Target, a bacterial DUF3842 family protein: MKKIVIIDGQGGRLGKLLVEETRARMPQAHILVIGTNGVATSTMQKAGADQAATGENPVVRGVQDADAVLGPMGIVVSDAILGEVTPVMAQAVGSCRARKFLVPMNSCGVWVAGTQEMGLAGYVKLVVEEAARYLEEEDA

Starting binder, a nanobody (VHH): EVQLVESGGGLVQAGESLRLSCAASGSTSDMYILGWYRQPPGKQREGVAAIFLSGRTSYAESVKGRFAISKANAKNTVYLQMNSLRPEDTAVYYCKVDAGYGEYWGQGTQVTVSS

Structure prediction before any mutation:
Amino acid sequence: MKKIVIIDGQGGRLGKLLVEETRARMPQAHILVIGTNGVATSTMQKAGADQAATGENPVVRGVQDADAVLGPMGIVVSDAILGEVTPVMAQAVGSCRARKFLVPMNSCGVWVAGTQEMGLAGYVKLVVEEAARYLEEEDA
Amino acid sequence: EVQLVESGGGLVQAGESLRLSCAASGSTSDMYILGWYRQPPGKQREGVAAIFLSGRTSYAESVKGRFAISKANAKNTVYLQMNSLRPEDTAVYYCKVDAGYGEYWGQGTQVTVSS
């Protein structure tokens, strides 16, 4: 059983979409959601997560044994998402063994090259499909 | 929550120009698509122009070369410059934003092009 960690901030909308798409594409996966704040956590939990937690230390602990980490690109950028992503969170996500599958964002002084002509839902589908293919290839 | 305020519509004669504005307020999240749609009288709403996260633009075939979409990031405002207007461009024009908090629509602004 694969462990997928989904991290989001603010209102948790991106994370909610990731949970829903992950459940649809990988119904056997164990989904742990971690919000940078309680609203994000509640939003993602209600979307169908198996476990939910909020805050910095859950991020540090939760990514250690993840098979994949999904979220907005800001989860690897210190002080991203209006400061909701602490340097400790960004370091833990960036340095963990799991492959990161990230939705691009240009906020917080970042510009991402090569983005596609699609909306948030399109990126969510792309990220989850790539994560699923990656995890299926590891099993083969 | 994002609120959209449209302006710039009106009555013009064929061949003239109009510039529509759509100001977005209330959200600082990334806007993945900023677009304009229109609903001609008695027809379904159709896409007109869009800007994507990369800054690349897309246009309906019927408006290519006549309309130009742009945005002012510092003001969270998207514009539609409509040149060489034709009577068939008559419609209610709506802006739409696909952002981290949701998909949002403006109230619509009427554009009427007389022959």

The site consists mostly of loops, notably target Pro104 to Ser107 and Thr115 to Gly119, with target Arg13, Leu120 and Tyr123 contributed by helices. The binder's CDR1 and CDR2 loops lie against those two stretches, while CDR3 reaches target Gln10, Arg13 and Leu120. Residues are numbered sequentially along each chain, not by an antibody scheme. Every structure and binding effect described here is a computational prediction, not a measurement.

Trial 1, Phe52Leu, is predicted to diminish binding sharply. In the starting design, this CDR2 phenylalanine rests against target Glu117. With leucine, the binder cannot be placed reliably on the target. Leucine is still hydrophobic, so the broad, flat ring may be what matters. The starting sequence remains the working design.

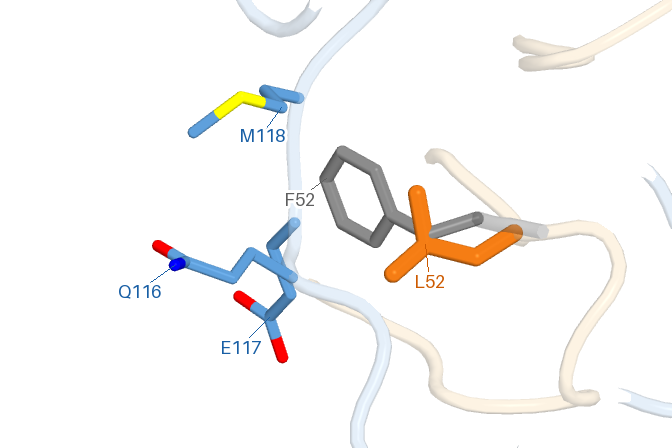
Phe52Leu laid onto the earlier pose, with the old side chain gray, the new one orange, and target Gln116, Glu117 and Met118 blue. The close-ups each come from a single predicted structure, whose polar contacts are dashed; the text follows the consensus of the predictions, so the two can differ.

In trial 2, Tyr32Trp + Arg56Tyr is predicted to be very harmful and is dropped. CDR1's Tyr32 sits among target Val103, Gly119, Leu120 and Tyr123 and hydrogen-bonds to the backbone of target Pro104. CDR2's Arg56 forms a salt bridge with target Glu117. The variant has no dependable pose. Tryptophan is bulkier and lacks the hydroxyl, and tyrosine cannot replace arginine's charge, so either change could be responsible.

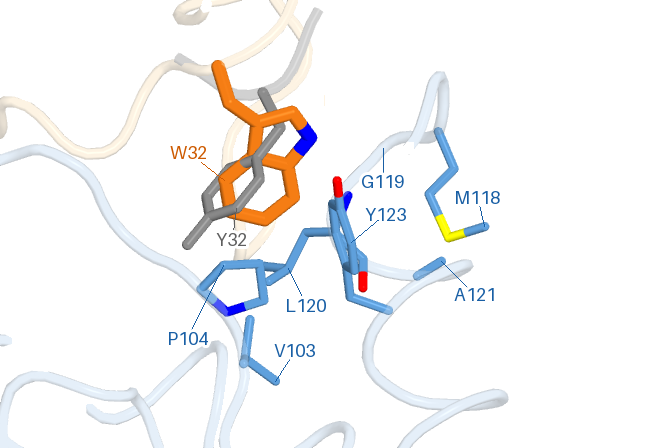
Tyr32Trp laid onto the earlier pose, among target Val103, Pro104, Gly119, Leu120 and Tyr123.

Trial 3 makes Asp30Gln, and the variant is predicted to bind much more weakly. Asp30 in CDR1 lies along target Met105 to Ser107, hydrogen-bonding to the backbone of target Asn106 and Ser107 and to the serine's side chain. With glutamine, the binding position becomes uncertain. The longer, neutral amide may spoil those bonds without offering much in return. The change is not kept.

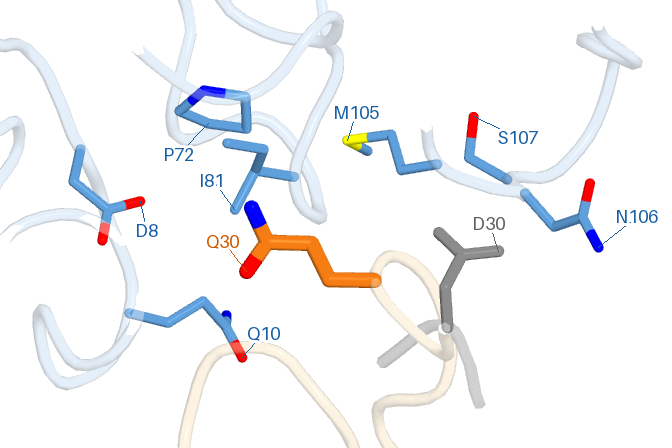
Asp30Gln with nearby target residues, including Ile81, Met105, Asn106 and Ser107.

Ile33Ser, in trial 4, is predicted to diminish binding greatly. The CDR1 isoleucine covers target Met118 and Gly119, whereas the serine variant finds no convincing placement. A small polar side chain probably cannot supply the nonpolar surface that suits a methionine and an exposed stretch of backbone. Isoleucine stays.

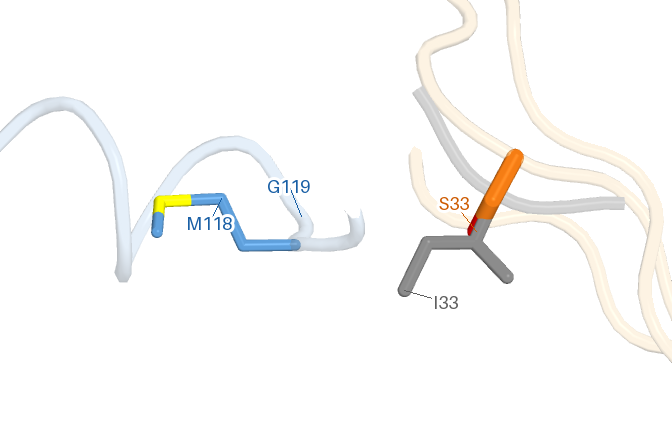
Ile33Ser laid onto the earlier pose, beside target Met118 and Gly119.

Trial 5, Thr28Tyr + Leu53Asn, is predicted to be strongly harmful, and neither change is kept. CDR1's Thr28 only grazes target Gln10. CDR2's Leu53 lies against target Pro104 and Asn106, with a hydrogen bond from its own backbone to the latter. The new complex is too uncertain to read. Losing leucine's nonpolar contact is a plausible cause, but the bulky tyrosine cannot be ruled out.

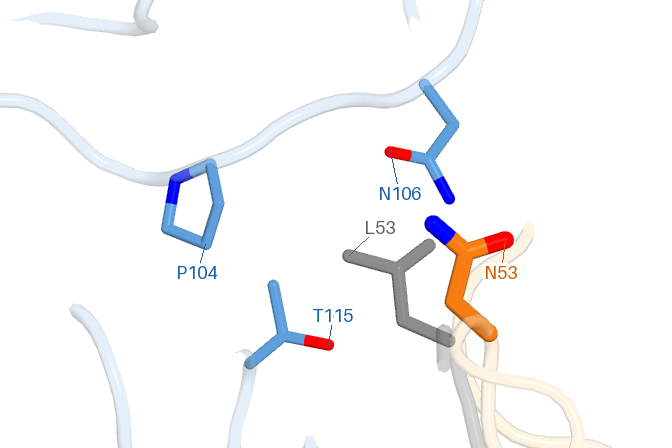
Leu53Asn laid onto the earlier pose, near target Pro104, Asn106 and Thr115.

With Asp98Ser in trial 6, the nanobody is predicted to bind far more weakly. Asp98 ties CDR3 to two parts of the target, through a salt bridge with Arg13 and a hydrogen bond to the backbone of Leu120. No reliable pose emerges with serine, which lacks the charge and probably the reach to do both jobs. Aspartate remains.

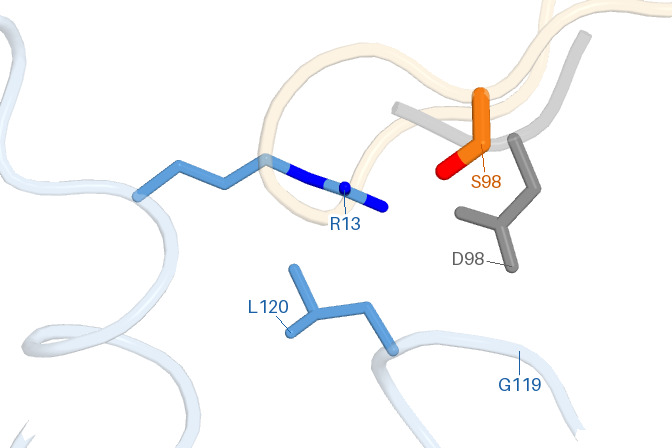
Asp98Ser laid onto the earlier pose, with target Arg13, Gly119 and Leu120.

Trial 7 tests Arg56Val, which is predicted to be very harmful and is discarded. A short, neutral valine cannot make arginine's salt bridge to target Glu117, and the binder's placement becomes unclear. This single change suggests that the charge pair matters. Its loss could also account for trial 2, leaving the tryptophan's own effect unknown.

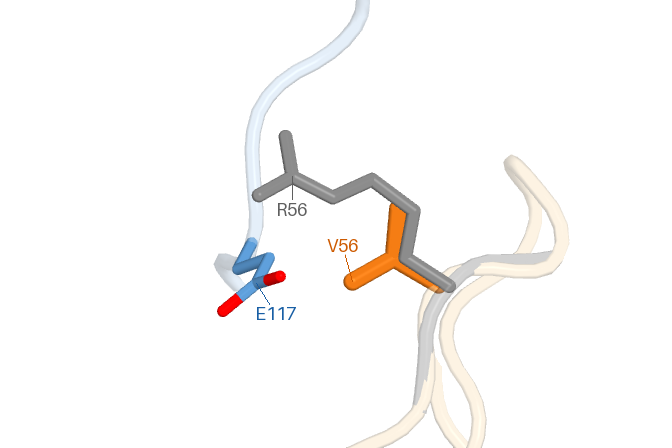
Arg56Val laid onto the earlier pose, next to target Glu117.

In trial 8, Met31Ile is predicted to boost binding. Neither residue makes a consistent contact with the target from this CDR1 position, so the contacts do not explain the gain. The branched, less flexible isoleucine might steady the loop between binder Asp30 and Tyr32. This variant becomes the working design.

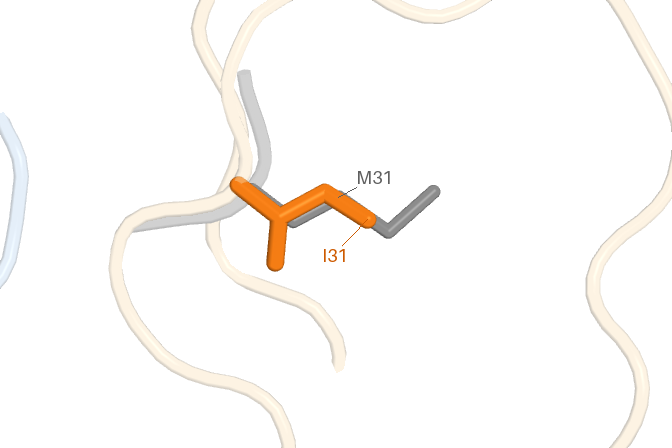
Met31Ile, with no target residue close enough to be drawn.

Trial 9, Thr28Ile + Asp30Phe, is predicted to be helpful. Binder position 28 has no lasting target contact in either of these models. At position 30, aspartate's hydrogen bonds disappear, and the phenylalanine ring reaches target Ile81 and Leu82 while still touching target Met105 and Ser107. In CDR3, Tyr101 gains a hydrogen bond to target Asp8 and packing against target Asp8 and Gln10. Covering a hydrophobic patch may repay the lost bonds in a way glutamine cannot, although the two changes are not tested separately. Both join the working design.

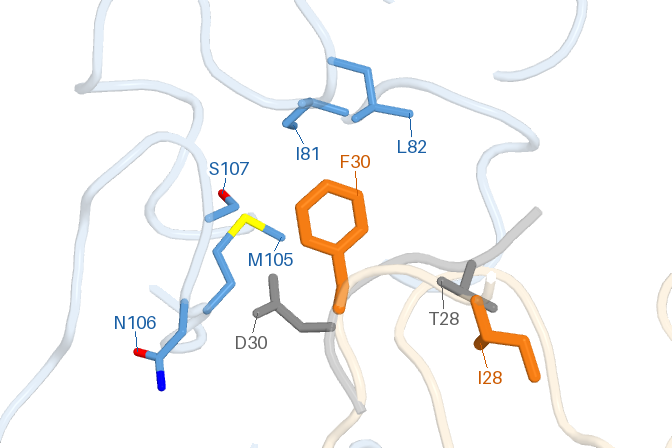
Thr28Ile + Asp30Phe with target Ile81, Leu82, Met105, Asn106 and Ser107.

Ser54Asn, in trial 10, is predicted to diminish binding substantially. The CDR2 serine only brushes target Thr115, while asparagine hydrogen-bonds to that residue's backbone. Elsewhere, however, binder Phe30 loses contact with target Leu82. The new bond may come with a shift that costs hydrophobic packing, though the contacts hardly explain so large a drop. Serine is retained.

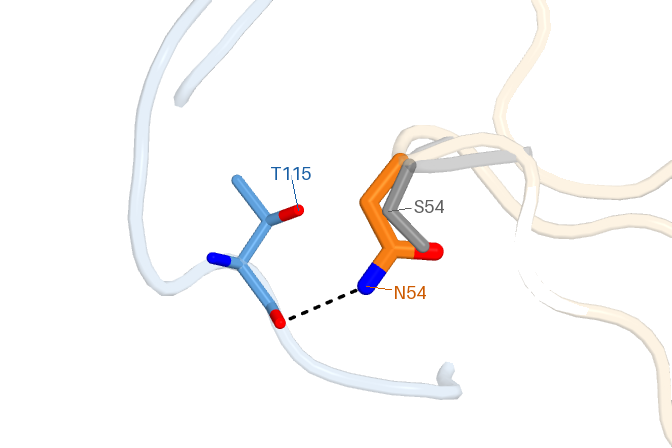
Ser54Asn beside target Thr115.

Trial 11 combines Ile33Lys + Tyr101Gly and is predicted to be severely harmful. In the working design, Ile33 covers target Met118 and Gly119. Binder Tyr101 hydrogen-bonds to target Asp8 and lies against target Asp8, Gly9, Gln10, Leu14 and Ile81. The variant yields no trustworthy complex. Placing a charge at a nonpolar contact could explain this, as could removing a well-packed ring. Both changes are dropped.

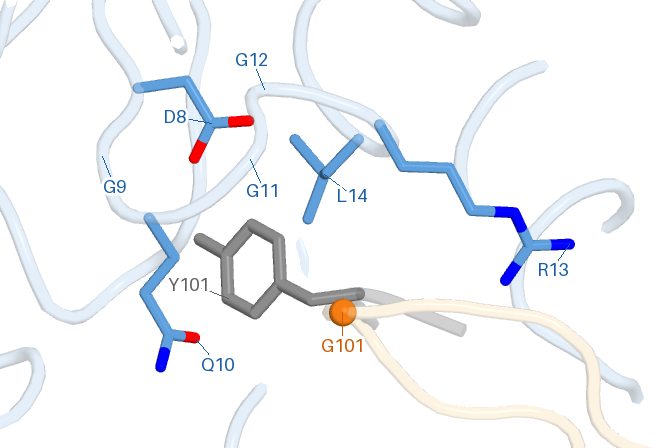
Tyr101Gly alongside the target stretch from Asp8 to Leu14.

The trial 12 variant, Phe30Leu + Leu53Thr, is predicted to bind much more weakly and is set aside. Binder Phe30 spans target Ile81, Leu82, Met105 and Ser107, and binder Leu53 meets target Pro104, Asn106 and Thr115. With both side chains smaller, the pose is unresolved, perhaps because too little surface is filled. Position 53 again changes with a partner, so its share is unknown.

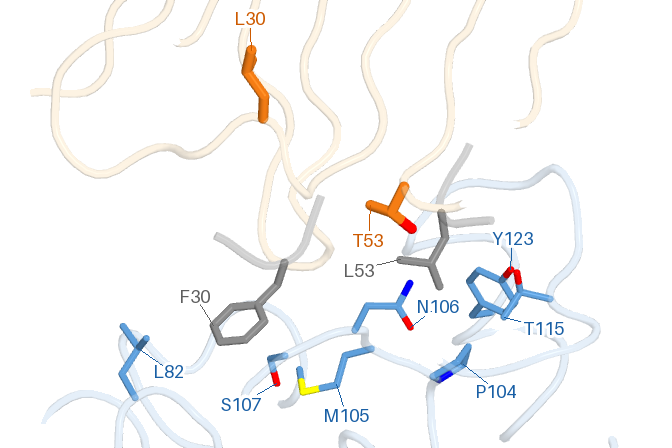
Phe30Leu + Leu53Thr laid onto the earlier pose, with target residues including Leu82, Pro104, Met105, Asn106 and Thr115.

In trial 13, Phe52Arg + Ser58Asp is predicted to diminish binding steeply. Within CDR2, Phe52 leans on target Glu117 and Met118, while Ser58 scarcely reaches that glutamate. The variant cannot be positioned with confidence. Arginine could in principle pair with the glutamate, but the ring is lost, as in trial 1, and the new aspartate may be repelled by it. Neither change is carried forward.

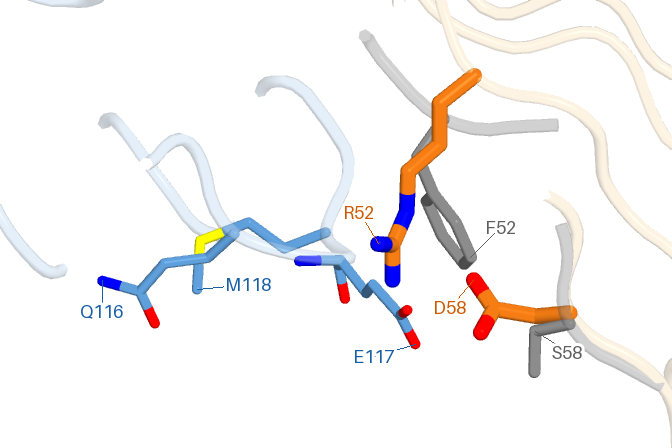
Phe52Arg + Ser58Asp laid onto the earlier pose, near target Gln116, Glu117 and Met118.

Trial 14, Glu103Asp, is predicted to be harmful. This CDR3 side chain keeps its charge and becomes one carbon shorter, and both versions make only marginal contact with target Arg13. The contacts offer no explanation for the loss. Glutamate stays.

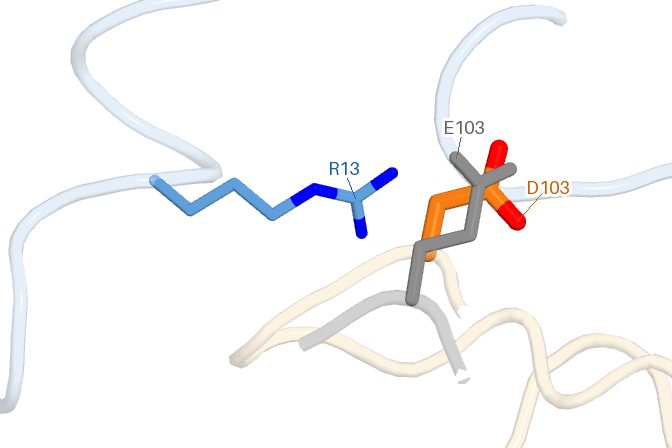
Glu103Asp near target Arg13.

Ala99Gly, in trial 15, is predicted to diminish binding. The hydrogen bond from this CDR3 residue's backbone to target Arg13 survives. However, binder Tyr101 loses its bond and packing with target Asp8, and binder Phe30 parts from target Leu82. Glycine's flexibility may loosen the loop and unsettle contacts beyond it. The working design keeps alanine.

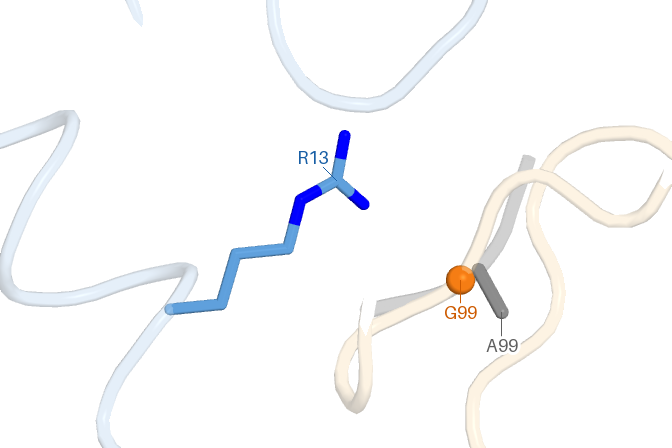
Ala99Gly beside target Arg13.

With Gly100Ala in trial 16, the binder is predicted to bind more tightly. The CDR3 glycine only skims target Arg13, Leu14 and Leu120, whereas alanine forms a backbone-to-backbone hydrogen bond with target Leu14. A methyl group cannot make that bond itself, so it probably favors a loop shape that allows it. The change enters the working design.

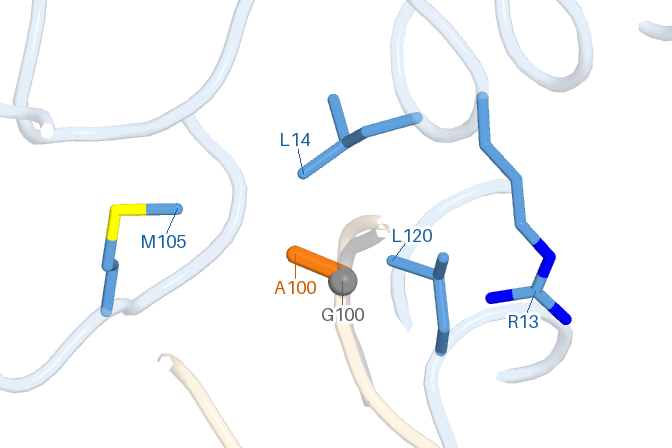
Gly100Ala among target Arg13, Leu14, Met105 and Leu120.

Trial 17, Gly102Leu, is predicted to be very harmful. Either residue at this CDR3 position has only glancing contact with target Arg13, and the differences appear elsewhere. Binder Leu53 and Arg56 gain packing against target Tyr123 and Glu117, respectively. Meanwhile, binder Phe30 loses target Leu82 and Ser107, and binder Phe52 loses target Met118. Leucine may reshape CDR3 and shift the binder at the expense of both rings. The change is dropped.

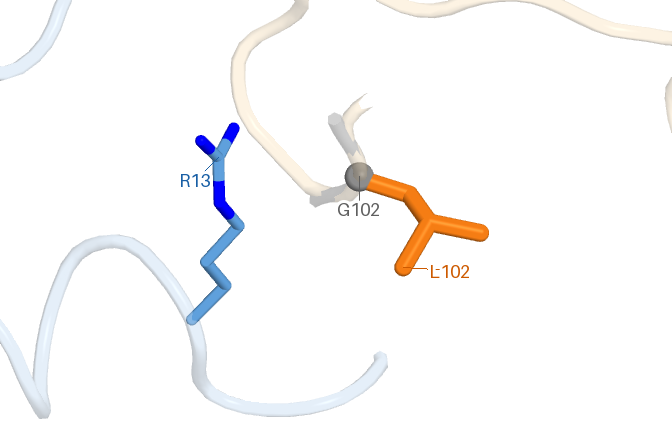
Gly102Leu near target Arg13.

The best design overall comes from trial 16. It carries Thr28Ile + Asp30Phe + Met31Ile + Gly100Ala and is predicted to bind far more tightly than the start, with a confidently modelled interface.

Final sequence: EVQLVESGGGLVQAGESLRLSCAASGSISFIYILGWYRQPPGKQREGVAAIFLSGRTSYAESVKGRFAISKANAKNTVYLQMNSLRPEDTAVYYCKVDAAYGEYWGQGTQVTVSS

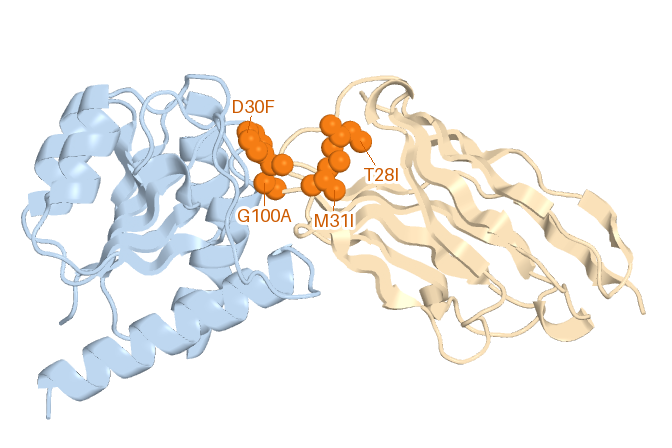
The whole final complex, with the target pale blue, the binder pale orange, and side chains that differ from the start as orange spheres.

For this target, the predictions favor aromatic and nonpolar packing supported by two salt bridges. In CDR1, they favor Phe30 against target Ile81, Leu82 and Met105, together with Ile28, and a nonpolar Ile33 over target Met118 and Gly119. Binder Ile31 is preferred despite having no steady contact. In CDR2, they favor an aromatic ring at 52 and a long, positive side chain at 56, both facing target Glu117. In CDR3, they favor an acid at 98 for target Arg13, and alanine over glycine at 99 and 100, where the backbone bonds to target Arg13 and Leu14. Binder Tyr32 and Tyr101 each supply a ring and a hydrogen bond, and binder Leu53 adds nonpolar packing. All three look worth keeping, though each is changed only alongside another residue.

The predictions argue against shrinking the packing side chains, removing either salt bridge, putting bulk at binder Gly102, or shortening binder Glu103. They also caution against valuing a hydrogen bond in isolation, as with binder Asn54: each variant seen to pull the binder's Phe30 away from target Leu82 is predicted to bind more weakly, whatever it gains elsewhere.